The target was the ribonuclease P protein component from Candidatus Borkfalkia.

Target sequence: MYTRLKKNNEFQRLFTRGKKCFSPALIILYMPSDRMRLGVCVSKKHGKSVRRNRIKRLLREAFRRECPLFPRGYSVILIPKQAEEYSLSAFEKSLHSAMTREGLLK

Starting minibinder sequence: MSEEKKKRRKKRKKAFDERMRRFSIPFDALESASKSVSDDNKEAKKLISDAQFAARPAAADVLLAYQEAEEKD

The predicted pose of the binder on its target:
Amino acid sequence: MYTRLKKNNEFQRLFTRGKKCFSPALIILYMPSDRMRLGVCVSKKHGKSVRRNRIKRLLREAFRRECPLFPRGYSVILIPKQAEEYSLSAFEKSLHSAMTREGLLK
Amino acid sequence: MSEEKKKRRKKRKKAFDERMRRFSIPFDALESASKSVSDDNKEAKKLISDAQFAARPAAADVLLAYQEAEEKD
Repeated sequence: MYTRLKKNNEFQRLFTRGKKCFSPALIILYMPSDRMRLGVCVSKKHGKSVRRNRIKRLLREAFRRECPLFPRGYSVILIPKQAEEYSLSAFEKSLHSAMTREGLLK
Repeated sequence: MSEEKKKRRKKRKKAFDERMRRFSIPFDALESASKSVSDDNKEAKKLISDAQFAARPAAADVLLAYQEAEEKD
């Protein structure tokens, strides 16, 4: 469905040249790509490793659910905003509404 | 939104875009360091990889700070 961003230069390009979309639960960086690619970046402000890893898992699942709705490939970085609680449904809704607004979904 | 608020947001966005563009410098430096180290030197490769991973949440912090400033204005 999607592959993970792994290379340093993939992150660099998105941070420096990617389009940036701000939504209730997420900051989203994106640019056109030959396939769907996902990177997740969770600030240390969100807590310790166990908590940050849980947030990463929720972000990846939310993106996996939205992937089929993209009509073409995009490389995407998801950055969660600070919140007391994180949920799959909140991330999924925030991602969906933001990408619809940007005109990226079917 | 007032004309003063629009002007402040445009100035903040310009500064933010420049700050994000300048992240090429540390990303390029870490990539160059990674390429200069032999694949056999696993300890050095891991240290450079750890720094590359740390740069990502650091860049994310700049975006989060920008968004917080936008929300307060």

Nothing was measured in a laboratory: every structure and every effect on binding described here was a computed prediction.

## Step 1: P57M

The P57M variant was predicted to bind the target better. Pro57, in the binder's second helix, had only grazed the target's Val42 and Ser43, whereas methionine packed against its Cys41. A longer nonpolar side chain probably filled this site better, and removing proline may also have steadied the helix. Elsewhere, the binder's Phe27 and Arg56 gained contact with the target's Phe15. This variant became the template, the design on which further substitutions were made.

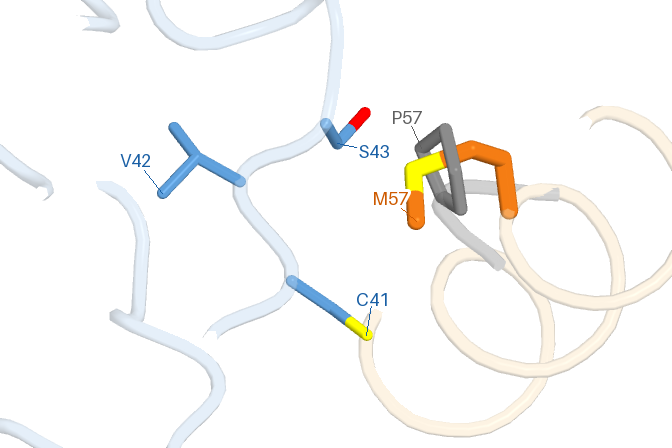
P57M beside the target's Cys41, Val42 and Ser43, with the old side chain in gray, the new one in orange and target residues in blue. Throughout, dashed lines are the polar contacts of just the one model drawn; the text goes by what most predictions agree on, which may be fewer bonds.

## Step 2: F27I

With F27I, predicted binding suffered badly. Phe27, in the binder's first helix, had lain against the target's Gln12, Phe15 and Thr16, and isoleucine reached only Gln12. A short side chain that branches close to the backbone may have suited this helical stretch of the target poorly, despite being hydrophobic. The template was retained.

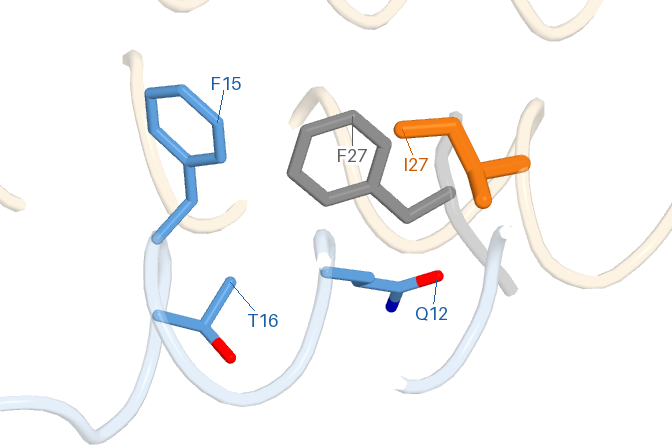
F27I with the target's Gln12, Phe15 and Thr16.

## Step 3: A59M and Y66F

Computed binding strength for the A59M and Y66F variant seemed lower than for the template. Both second-helix positions kept their target partners, Phe15 for residue 59 and Phe22 for residue 66, but the binder's Phe27 lost its hold on the target's Phe15 and Thr16. Methionine may have crowded that area, although the loss of the tyrosine hydroxyl could not be excluded as a cause. Neither substitution was kept.

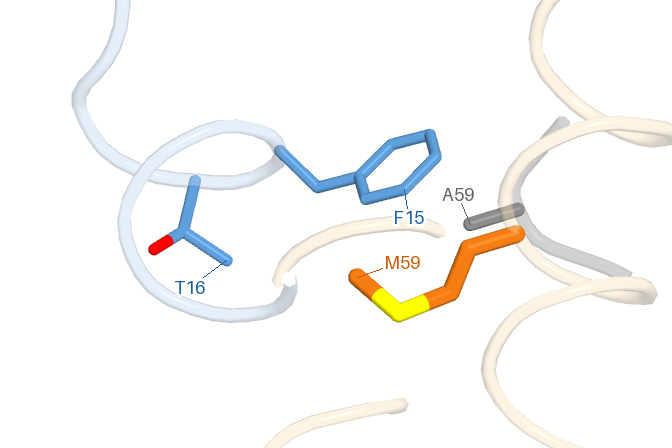
A59M with the target's Phe15 and Thr16.

## Step 4: D28S and L63F

With D28S and L63F, the modelled binder held the target about as firmly. Serine gave up the faint contact of the binder's Asp28 with the target's Gln12. In the second helix, Phe63 kept leucine's target partners Phe15, Lys20, Ile27 and Leu29, and exchanged Phe22 for Ile79. The binder shifted its pose, suggesting that this largely nonpolar patch could accommodate a ring by rearrangement. The template stayed unchanged.

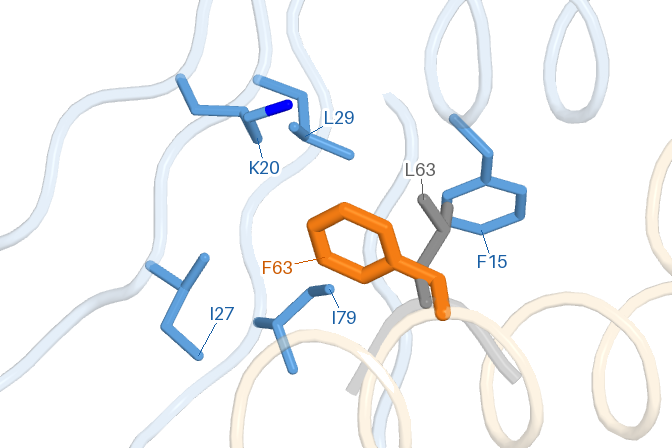
L63F with the target's Phe15, Lys20, Ile27, Leu29 and Ile79, the old binder laid onto the new pose.

## Step 5: F16E and R56I

The variant carrying F16E and R56I was predicted to bind worse. In the binder's first helix, Phe16 had rested on the target's Lys20, while glutamate merely brushed its Phe22. Ile56 preserved arginine's packing on the target's Phe11 and Phe15 and added Asn8. Lost packing at position 16 was a plausible cost, even though the binder's Asp17 now formed a salt bridge with Lys20, but the two substitutions were not separated. Both were dropped.

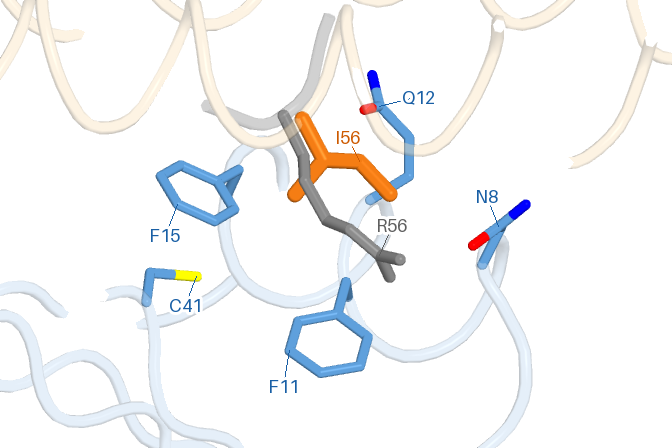
R56I with the target's Asn8, Phe11, Gln12, Phe15 and Cys41.

## Step 6: F27Q

F27Q left predicted binding essentially unaffected. Like isoleucine before it, glutamine kept the target's Gln12 and lost Phe15 and Thr16, but its amide also formed a hydrogen bond to the target's Asn8. That bond may have repaid the lost packing, which would explain why a polar residue fared better here than a branched hydrophobic one. The template kept Phe27.

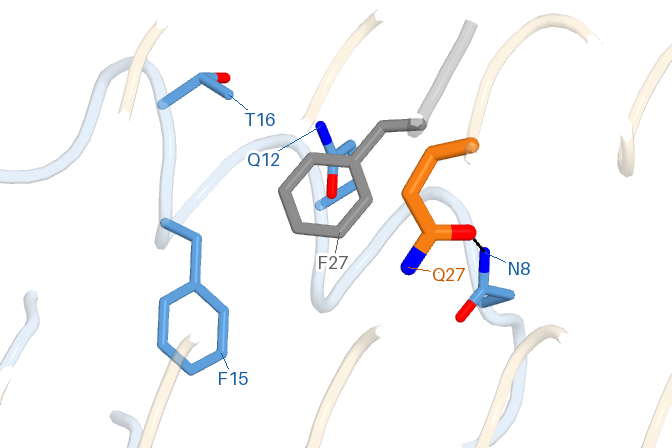
F27Q with the target's Asn8, Gln12, Phe15 and Thr16.

## Step 7: L63R

Binding strength for the L63R variant was computed to be far below that of the template. The binder's Leu63 had nestled among the target's Phe15, Lys20, Phe22, Ile27 and Leu29. With arginine, no reliable arrangement of the complex emerged, so its contacts could not be read. Burying a positive charge among nonpolar groups and beside a lysine was the likely difficulty. Leucine remained.

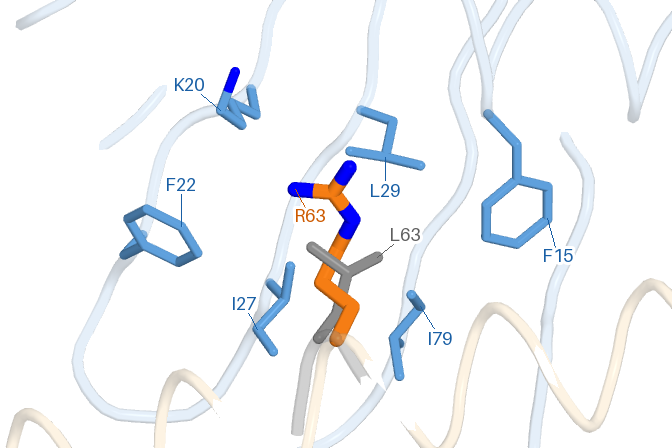
L63R with the target's Phe15, Lys20, Phe22, Ile27, Leu29 and Ile79.

## Step 8: D28Q and L64R

With D28Q and L64R, the binder was expected to hold the target less firmly. Gln28, like aspartate, only skimmed the target's Gln12. The larger change was in the second helix, where Leu64 had packed on the target's Ile27, Ile79 and Lys81 and arginine retained only Ile27. The binder's Asp61 also traded its hydrogen bond to the target's Ser43 for a salt bridge with Lys45. Poorer nonpolar packing at position 64 may have been the cost, and the pair was discarded.

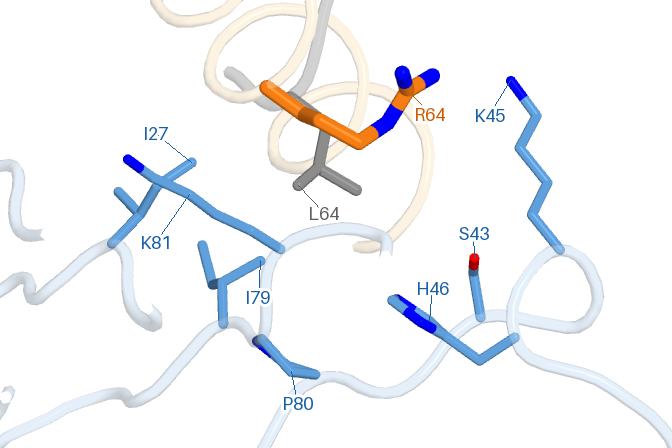
L64R with the target's Ile27, Ser43, Lys45, Ile79 and Lys81.

## Step 9: D28S

The D28S variant was predicted to bind about as well as the template. Serine, like aspartate, made only glancing contact with the target's Gln12, and no contacts changed elsewhere. The carboxylate apparently contributed little in this template, which also suggested that L63F had been close to neutral in step 4. Asp28 was left in place.

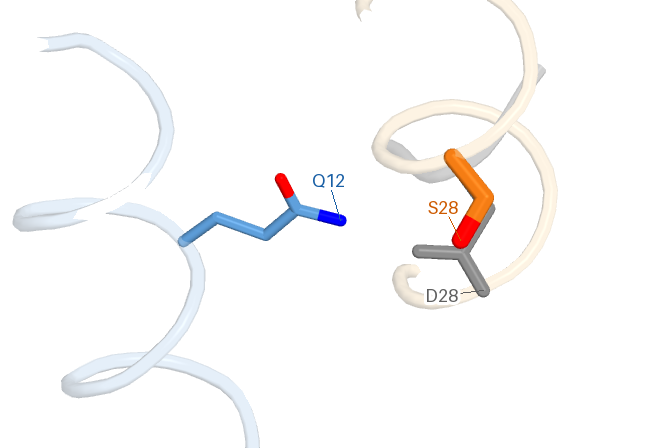
D28S with the target's Gln12.

## Step 10: E31Y and Q67Y

Under E31Y and Q67Y, modelled binding suffered. The binder's Glu31 had lightly touched the target's Asn8, Asn9 and Gln12, while tyrosine found no lasting partner. In the second helix, Tyr67 kept the target's Phe22 and exchanged Lys81 for Ile27, as the binder's Leu63 lost both Phe22 and Ile27. The new ring may have competed with leucine for the same surface, though E31Y could also have contributed. Neither was carried forward.

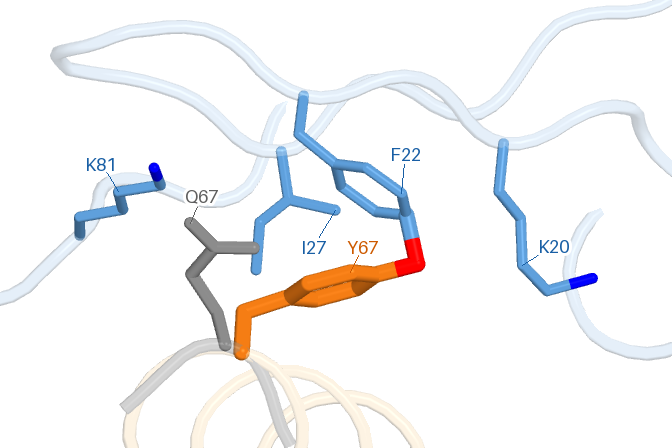
Q67Y with the target's Lys20, Phe22, Ile27 and Lys81.

## Step 11: F16P and A59I

Predicted binding strength for the F16P and A59I variant fell far below the template's. Proline abandoned the packing of the binder's Phe16 on the target's Lys20. Ile59 still met the target's Phe15, but the neighbouring binder residue Ala60 no longer did. Proline lacks the backbone hydrogen that a helix needs, and isoleucine is much bulkier than alanine, so either could have disturbed the fit. The template stood.

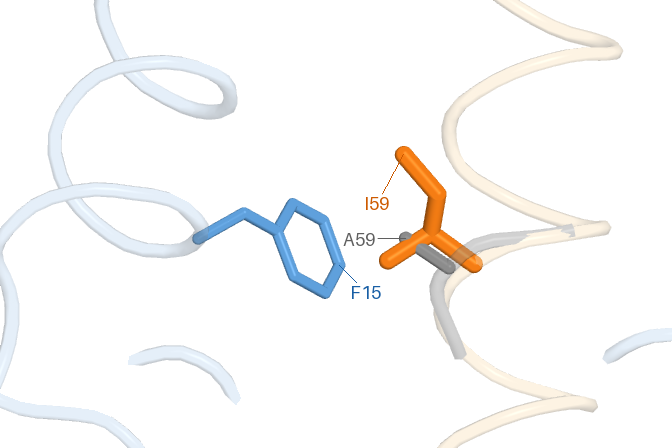
A59I with the target's Phe15.

## Step 12: Q52F and A59G

With Q52F and A59G, the binder held the target about as firmly in the prediction. At position 52 of the second helix, phenylalanine packed on the target's Asn8 as glutamine had, finding no new partner. Glycine, lacking alanine's methyl group, scarcely reached the target's Phe15, and the binder's Phe27 and Ala60 lost that ring too. The contacts did not explain why these losses were tolerated. The pair was not adopted.

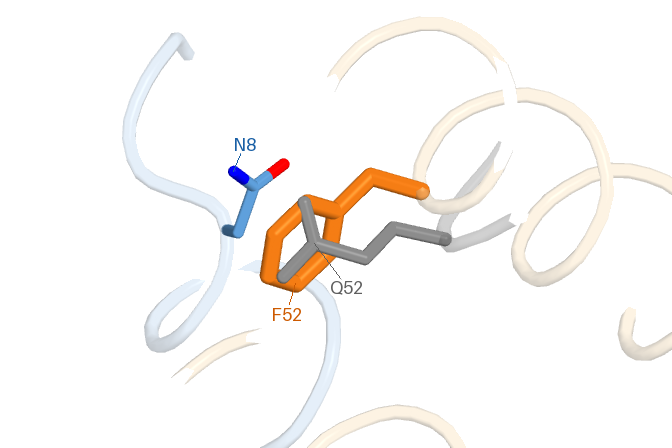
Q52F with the target's Asn8.

## Step 13: F16L and A59R

The F16L and A59R variant was computed to bind about as well as the template. Leucine barely reached the target's Lys20, on which phenylalanine had packed. Arg59 maintained contact with the target's Phe15 and added hydrogen bonds to its backbone and to Gln12 and Thr16, while the binder's Phe27 moved toward the target's Asn8 and Asn9. Position 59 could thus house a long side chain, perhaps because its polar tip found partners. Gains and losses may have cancelled, and the template was unchanged.

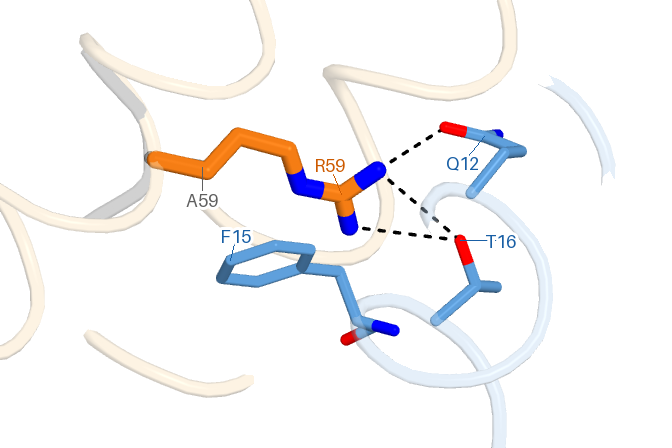
A59R with the target's Gln12, Phe15 and Thr16.

## Step 14: F16W and F27Q

With F16W and F27Q, predicted binding suffered severely. Tryptophan still packed on the target's Lys20, and Gln27 again hydrogen-bonded to its Asn8, but the binder's Arg56 and Leu63 both lost the target's Phe15. Because F27Q alone had been neutral, the penalty seemed to lie with the bulky tryptophan or with the combination. Both were set aside.

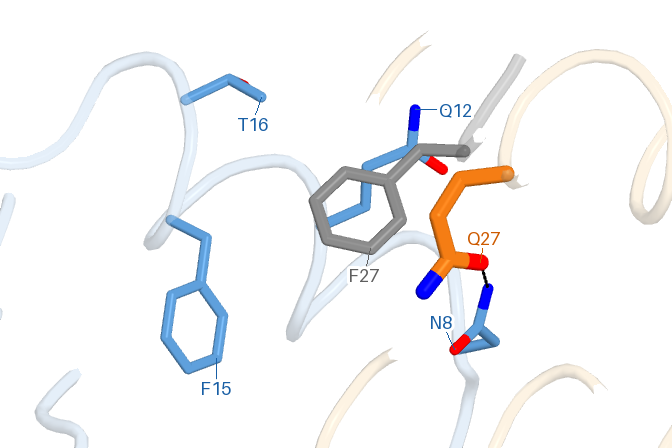
F27Q with the target's Asn8, Gln12, Phe15 and Thr16.

## Step 15: F53T and Q67A

Computed binding strength for the F53T and Q67A variant seemed higher than for the template. Position 53, in the binder's second helix, made no persistent target contact as either residue. Ala67 kept glutamine's packing on the target's Phe22 and gave up Lys81. No new contact explained the gain, and neither substitution could be credited alone. This variant became the template.

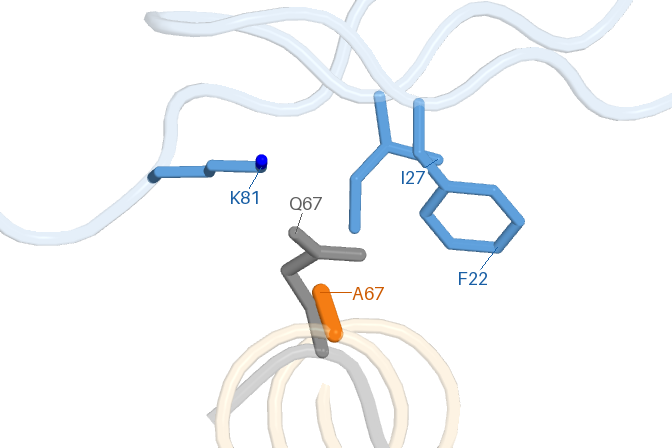
Q67A with the target's Phe22, Ile27 and Lys81.

## Step 16: L64W

With L64W, the modelled binder held the target far less firmly. Tryptophan kept leucine's target partners Ile27, Ile79 and Lys81 and extended to Lys45, His46 and Gln82. However, the binder's Ala60 lost the target's Ile79, and hydrogen bonds from the binder's Asp61 and Glu31 to the target's Ser43 and Asn8, respectively, disappeared. The large ring probably unseated the helix, so that touching more of the target gave a poorer fit. Leu64 was retained.

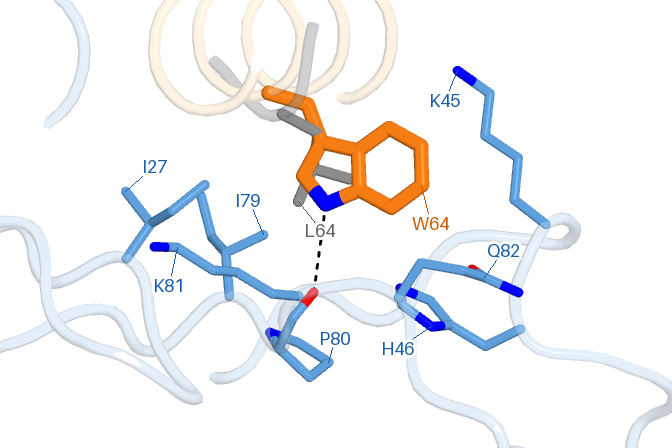
L64W with the target's Ile27, Lys45, His46, Ile79, Lys81 and Gln82.

## Step 17: F16M and E31K

The F16M and E31K variant was predicted to bind better. Methionine preserved the packing on the target's Lys20, and the adjacent binder residue Asp17 gained a salt bridge to that lysine. Lys31 replaced glutamate's hydrogen bond to the target's Asn8 with packing on Asn9. Flexible methionine may have allowed packing and charge pairing to coexist, since the bridge had come without that packing in steps 5 and 11, but its share of the gain was not isolated. Both substitutions entered the template.

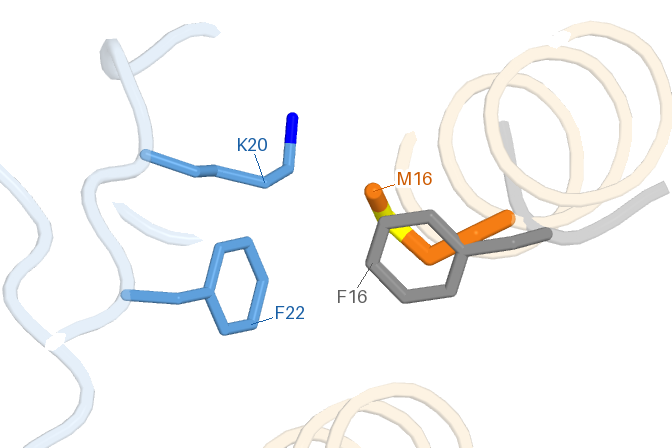
F16M with the target's Lys20 and Phe22.

## Step 18: F23Y and R56Q

With F23Y and R56Q, computed binding declined. Position 23, in the binder's first helix, only grazed the target's Thr16 with either ring. Gln56 still packed on the target's Phe11 and Phe15 but lacked the hydrogen bond that arginine made to Asn8 in this template. Arginine's longer reach may have mattered, although an effect of the added tyrosine hydroxyl remained possible. The template was kept.

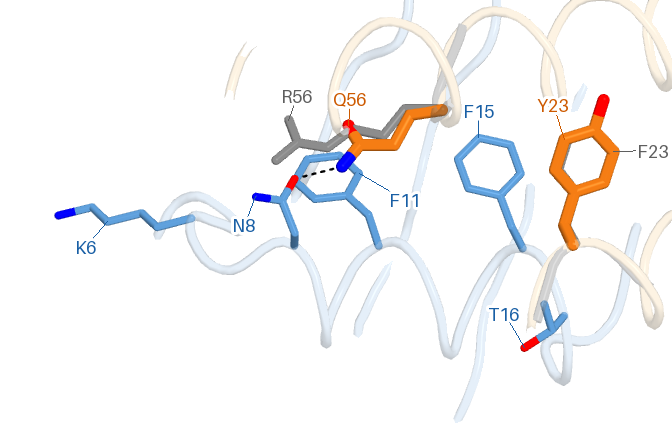
R56Q and F23Y with the target's Lys6, Asn8, Phe11, Phe15 and Thr16.

## Step 19: M16I and F27Q

Predicted binding strength for the M16I and F27Q variant was far lower than for the template. Isoleucine lost methionine's contact with the target's Lys20, while Gln27 once more hydrogen-bonded to its Asn8. The binder's Leu63 also lost Lys20, and its Arg56 lost the target's Phe15. The shorter, branched residue at position 16 was a likely contributor, though F27Q had been tested alone only on an earlier template. Neither was kept.

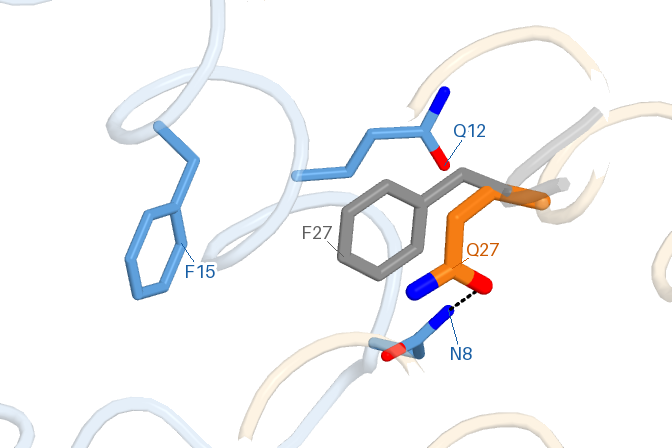
F27Q with the target's Asn8, Gln12 and Phe15.

## The final design

The best design was the template from step 17, carrying F16M, E31K, F53T, P57M and Q67A. It had a confidently modelled interface and was predicted to bind far better than the starting design.

Final sequence: MSEEKKKRRKKRKKAMDERMRRFSIPFDALKSASKSVSDDNKEAKKLISDAQTAARMAAADVLLAYAEAEEKD

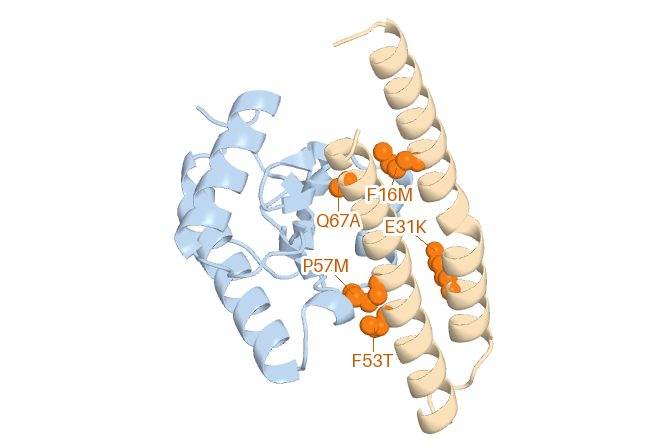
The final complex, with the target in pale blue, the binder in pale orange and the side chains that differ from the start as orange spheres.

The predictions favored a nonpolar second-helix face against the target's Phe15, Ile27, Leu29 and Ile79. Leucine suited binder positions 63 and 64, with phenylalanine tolerated at 63, and methionine at 57 reached the target's Cys41. The binder's Ala59 and Ala60 lay against Phe15, and its Tyr66 and Ala67 against the target's Phe22.

Around this core, the favored design placed Met16 and Asp17 against the target's Lys20, Phe27 against its Asn8 and Gln12, and Arg56 where it could both pack and form a hydrogen bond. The binder's Asp61 and Glu71 paired with the target's Ser43 and Lys81, respectively, though neither was varied.

The clearest things to avoid, on these predictions, were arginine at binder position 63, tryptophan at 64 and isoleucine at 27. Arginine at 64, tyrosine at 67, replacements of Arg56, and glutamate, proline, tryptophan or isoleucine at 16 were disfavored less certainly, having appeared only alongside other substitutions. Side chains that fitted without displacing their neighbours were generally favored over those that simply covered more of the target.